The surface this nanobody covers on its target, an RNA-binding S4 domain-containing protein from the DPANN group, is built from short helical stretches and the loops around them. It mixes exposed hydrophobic side chains with polar and charged ones.

Target sequence: MKARVQKIISNAGYCSRRKAEELILQGLVKVDGKAIKLGDKAEPEKDDITINGLEIKIEKRIYILFNKPAGYITTLNDPLKRKTIFDVIDIKEHIFPVGRLDRDTSGLLILTNDGDFANKIMHPRYEIEKIYRVRIDHELKESDIKKLENGVIVDDKKTWPARISEIKPDIFDITIHEGRNRIVRKMMSALGYNVLSLERIAIEDIKINGLAPGHYRNLTSSEINKLLTKNNKFTE

Starting nanobody: EVQLVESGGGLVQAGGSLRLSCVASGITFDEYAMAWYRQPPGNERDWVATIIDRFISYADSVKGRFTVSRDNAKNTLYLQMNSLEPEDTATYYCWDFEYQIWGQGTLVTVSS

Residues are numbered sequentially along each chain, not by an antibody scheme. Every structure and outcome here is a computed view of the interface, not a laboratory measurement. Each design is made from the reference, the best design so far, and compared with it, beginning with the starting nanobody.

The first design puts serine in place of both Asp53 and Phe55 in the binder's CDR2. Asp53 rests against target Leu76, and Phe55 against target His94 and Phe96. This variant is predicted to bind the target worse. Neither serine keeps a steady contact, the nanobody shifts, and its Trp47 and Thr50 lose their hydrogen bonds to target Asn119. The two short side chains probably leave too little surface to seat the loop.

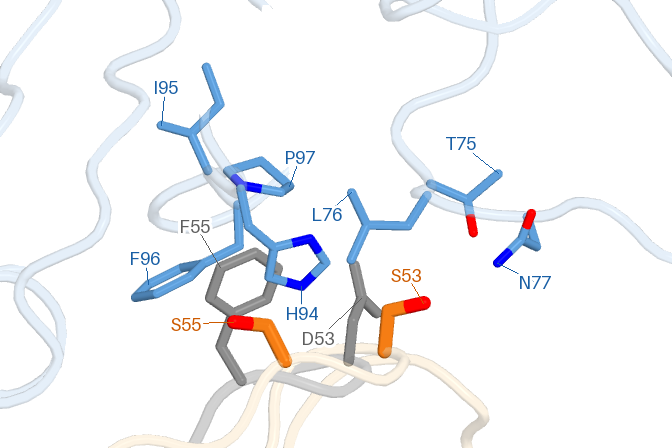
Serine in place of Asp53 and Phe55 near target Leu76, His94 and Phe96, with old side chains gray, new ones orange and target residues blue. Throughout, dashed lines are the polar contacts of just the one model drawn; the text follows the consensus of the predictions, so the two can differ.

The next design has phenylalanine in place of Ile52 and serine in place of Arg54, both in CDR2. Ile52 lies against target Phe96, while Arg54 has no lasting contact. The predicted change in binding is a decrease. The nanobody cannot be placed reliably, so there are no new contacts to read. An aromatic ring may be too bulky for the space isoleucine fills.

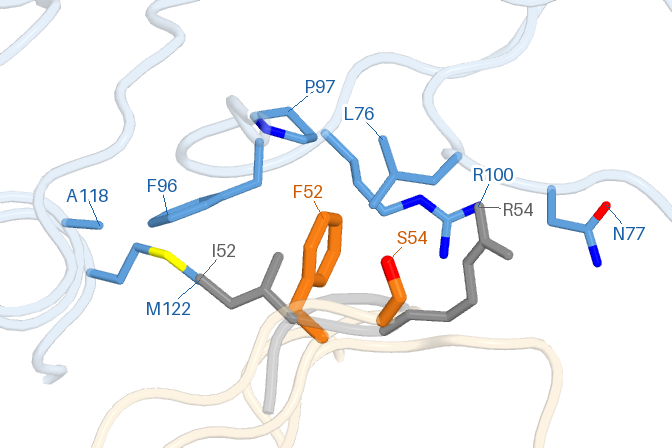
Phenylalanine in place of Ile52 and serine in place of Arg54, overlaid on the reference pose near target Leu76, Asn77 and Phe96.

Glutamate in place of Ala33 in CDR1 comes with valine in place of Phe97 in CDR3. Ala33 just grazes target Met122, and Phe97 presses against it. The computed verdict is strongly detrimental, and no dependable pose emerges. Shrinking a hydrophobic partner of the methionine while bringing a charge beside it plausibly spoils a nonpolar patch.

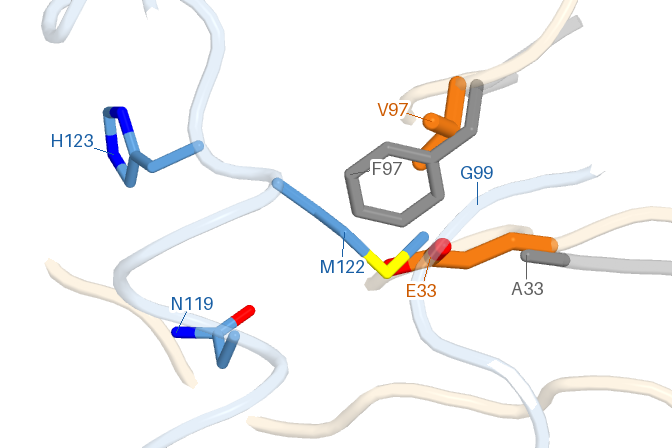
Glutamate in place of Ala33 and valine in place of Phe97, overlaid on the reference pose near target Met122 and His123.

Another design puts glutamine in place of both Asp53 and Ser57, CDR2 residues that touch target Leu76 and Gly115, respectively. Following these edits, the complex is predicted to be less stable. Yet both contacts survive, Gln53 also reaches target Phe96, and the binder gains packing on target Arg100 and Pro124. The contacts do not explain the loss, a reminder that touching more of the target need not help.

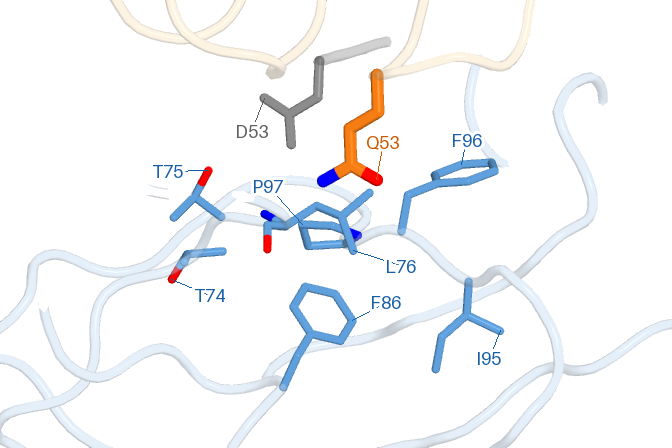
Glutamine in place of Asp53, near target Leu76 and Phe96.

Next come proline in place of Ala33, at the edge of target Met122, and threonine in place of Ile52, beside target Phe96. The model says this pair greatly weakens the interface, and it settles on no clear pose. Proline may distort the CDR1 backbone, while threonine offers the target's ring less hydrophobic surface.

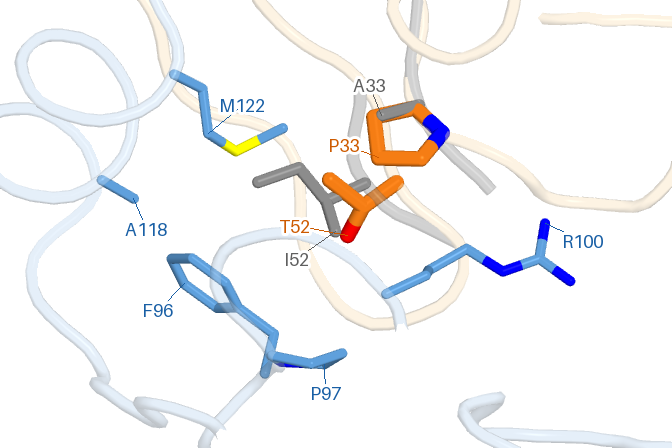
Proline in place of Ala33 and threonine in place of Ile52, overlaid on the reference pose near target Phe96 and Met122.

Threonine in place of Ile52 appears again, now with glycine in place of Gln100, a CDR3 residue lying along target Gly179 and Arg180. The effect on this binder is a large drop in predicted affinity, with its position left uncertain. Suspicion falls on the threonine shared with the previous design, although glycine also removes a contacting side chain and may loosen CDR3.

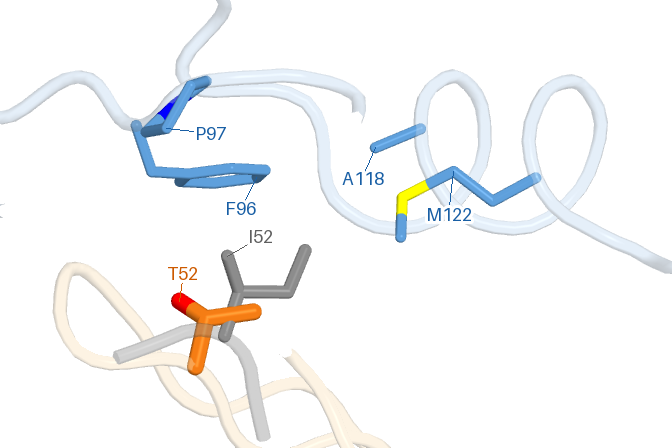
Threonine in place of Ile52, overlaid on the reference pose near target Phe96 and Met122.

The following design has tryptophan in place of Tyr32 in CDR1 and tyrosine in place of Glu98 in CDR3. Tyr32 hydrogen-bonds to the backbone of target Pro97 and Gly99 and lies against target Gly99, Arg100 and Met122. Glu98 forms a salt bridge with target Arg100 and pairs its backbone with that of target Asn181. The variant is expected to bind worse, and its pose is unreliable. Losing the acid opposite the arginine is a likely cause, though the two edits cannot be separated.

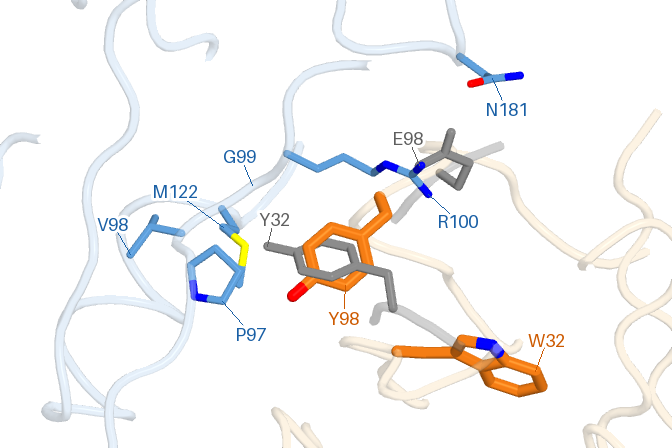
Tryptophan in place of Tyr32 and tyrosine in place of Glu98, near target Gly99, Arg100 and Asn181.

Leucine in place of Glu98 and asparagine in place of Gln100 together alter the CDR3 stretch facing target Arg100 and Gly179 to Asn181. Predicted binding shows a large decrease, and the nanobody finds no convincing placement. Leucine, like tyrosine, cannot form the salt bridge, and the shorter asparagine may fit the target loop less well.

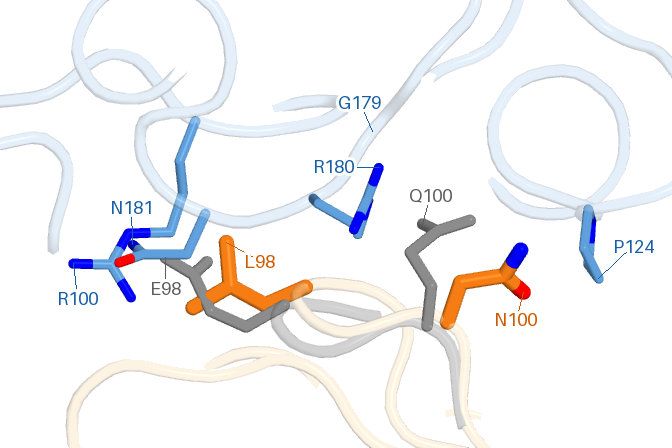
Leucine in place of Glu98 and asparagine in place of Gln100, overlaid on the reference pose near target Arg100, Arg180 and Asn181.

Still working from the starting nanobody, the next design has methionine in place of Thr50 in CDR2 and glutamate in place of Tyr99 in CDR3. Thr50 hydrogen-bonds to target Asn119, and Tyr99 brushes target Arg180. The computed verdict is beneficial, and this design becomes the reference.

Met50 packs against target Ala118 and Asn119. In the binder's framework, Tyr37 gains a hydrogen bond to that asparagine, while Trp47 gives up its own and settles on target Gly115 and Asp116. Binder Ser57 leaves target Gly115, and Tyr32 loses its bond to target Pro97. Since Glu99 only skims target Lys157, repacking around the methionine seems the likelier source of the gain.

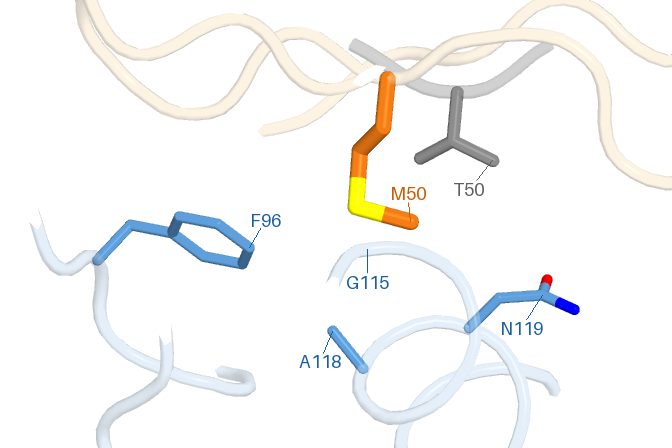
Methionine in place of Thr50, near target Ala118 and Asn119.

In CDR1, arginine in place of Tyr32 is paired with leucine in place of Ala33. Tyr32 now lies on target Gly99 and Arg100, bonding to the latter's backbone, and Ala33 still grazes target Met122. After these edits, the modelled complex is less stable. Leu33 does pack against the methionine, but Arg32 holds no steady contact, and hydrogen bonds to target Asn77 and Asn181 disappear elsewhere. The new positive charge is probably unwelcome beside target Arg100.

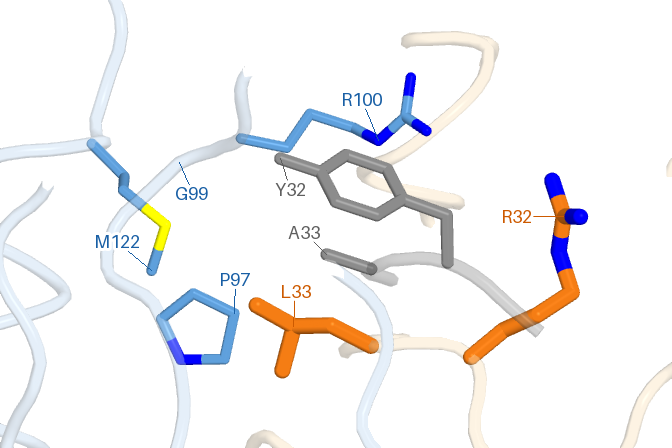
Arginine in place of Tyr32 and leucine in place of Ala33, near target Gly99, Arg100 and Met122.

Tryptophan in place of Tyr32 returns, this time with aspartate in place of Glu98. Both old residues contact target Arg100, and Glu98 also bonds to target Asn181. The model says these edits strengthen the interface, and both enter the reference. Trp32 spreads across target Thr74, Thr75, Pro97, Gly99 and Arg100, while Asp98 keeps the salt bridge and makes a backbone hydrogen bond with target Asn181. This suggests that the earlier tryptophan design suffered from its tyrosine at binder position 98, although the reference has also changed since then.

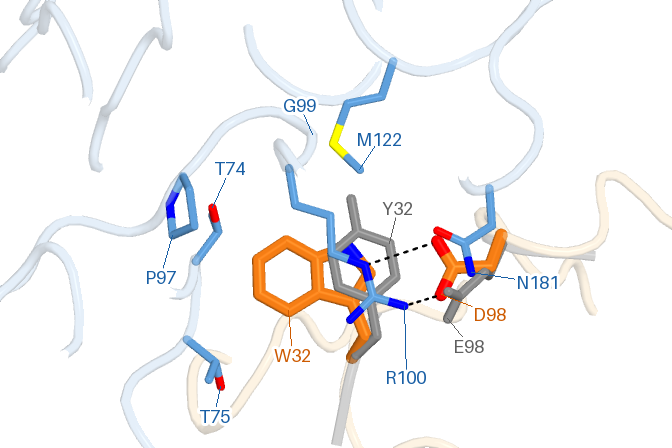
Tryptophan in place of Tyr32 and aspartate in place of Glu98, near target Thr75, Arg100 and Asn181.

Another design puts leucine in place of Phe55 and glutamine in place of Trp95. Phe55 covers target His94, Ile95 and Phe96, and Trp95, in CDR3, sits against target His123 and Pro124. What this does to the binder is lower its predicted affinity sharply, leaving no trustworthy pose. Removing two aromatic side chains probably weakens two separate patches at once.

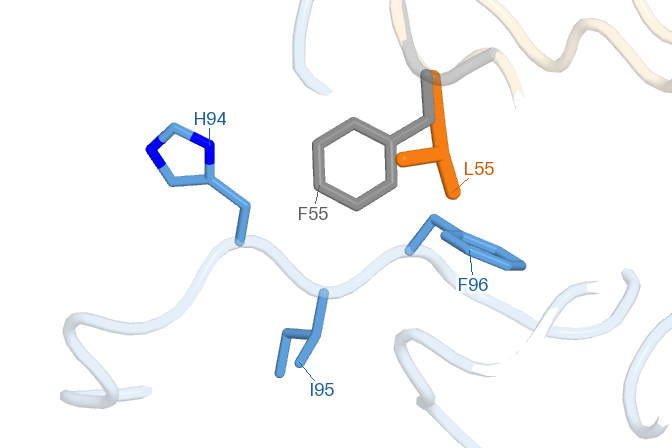
Leucine in place of Phe55, overlaid on the reference pose near target His94, Ile95 and Phe96.

Back in CDR3, arginine in place of Glu99 accompanies glutamate in place of Gln100. Glu99 scarcely reaches target Lys157 and Arg180, while Gln100 rests on target Pro124, Gly179 and Arg180. This variant is predicted to bind better and becomes the reference.

Both new residues hydrogen-bond through their backbones to target Lys157. Glu100 keeps the old packing and adds bonds to the backbone of target Gly179 and Arg180. Elsewhere, binder Trp32 trades target Thr74 and Thr75 for Met122. The added hydrogen bonds appear to outweigh any repulsion between Glu100 and the nearby target Glu178.

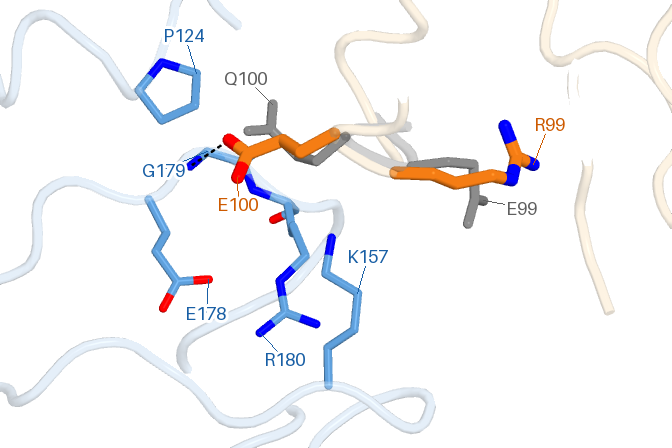
Arginine in place of Glu99 and glutamate in place of Gln100, near target Lys157, Glu178, Gly179 and Arg180.

In CDR2, serine in place of Arg54 joins glutamate in place of Phe55. Arg54 lightly touches target Asn77, and Phe55 lies on target Leu76, Ile95 and Phe96. Predicted binding shows essentially no change, so the reference stays. Ser54 grazes target Leu76, while Glu55 packs against target Leu76 and Phe96 and hydrogen-bonds to target His94. That bond may make up for the lost ring, which the serine tried earlier did not appear to do.

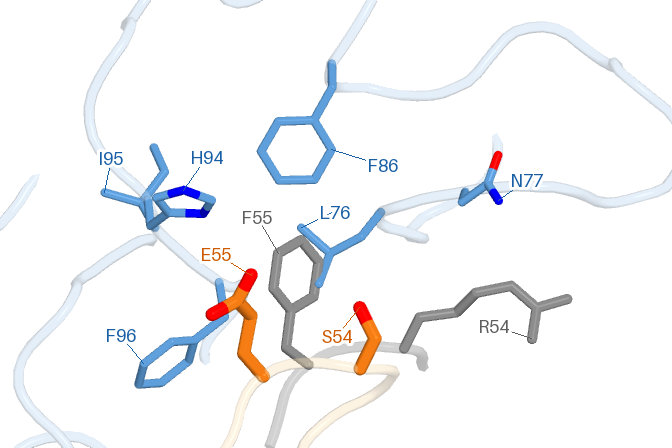
Serine in place of Arg54 and glutamate in place of Phe55, near target Leu76, His94 and Phe96.

The best design overall therefore carries tryptophan in place of Tyr32, methionine in place of Thr50, aspartate in place of Glu98, arginine in place of Tyr99 and glutamate in place of Gln100. It is predicted to bind far better than the starting nanobody, and its interface is modelled with confidence.

Final nanobody: EVQLVESGGGLVQAGGSLRLSCVASGITFDEWAMAWYRQPPGNERDWVAMIIDRFISYADSVKGRFTVSRDNAKNTLYLQMNSLEPEDTATYYCWDFDREIWGQGTLVTVSS

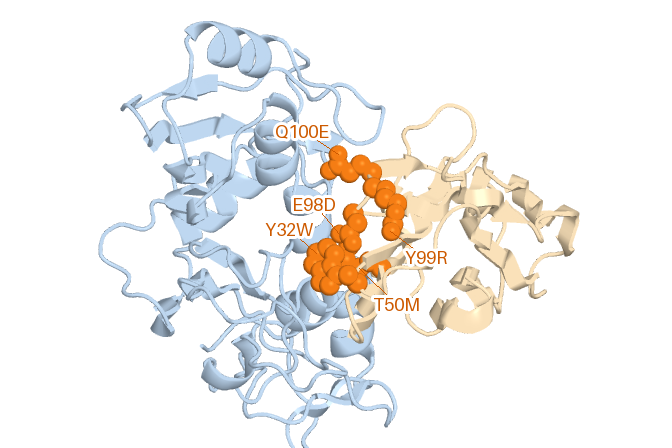
The whole final complex, with the target pale blue, the binder pale orange and the side chains that differ from the start as orange spheres.

Because the edits all come in pairs, preferences at single positions remain inferences. The predictions favor a hydrophobic center, with binder Ile52, Trp95 and Phe97 covering target Phe96 and Met122 to Pro124, and binder Met50, Tyr37 and Trp47 gathered around target Asn119. Facing target Arg100, they favor a large aromatic at binder position 32 and an acid at 98, alongside the salt bridge from binder Asp30. Glutamate at binder position 100, paired with arginine at 99, suits target Lys157 and the backbone of target Gly179 and Arg180. Binder position 55 seems to need enough reach to meet target Phe96, with either a ring or a compensating hydrogen bond.

The predictions disfavor designs that remove the acid at binder position 98, put a positive charge at 32, replace the small Ala33, change Ile52 or Asp53, shorten the side chain at 100, or strip the aromatic rings from 95 and 97.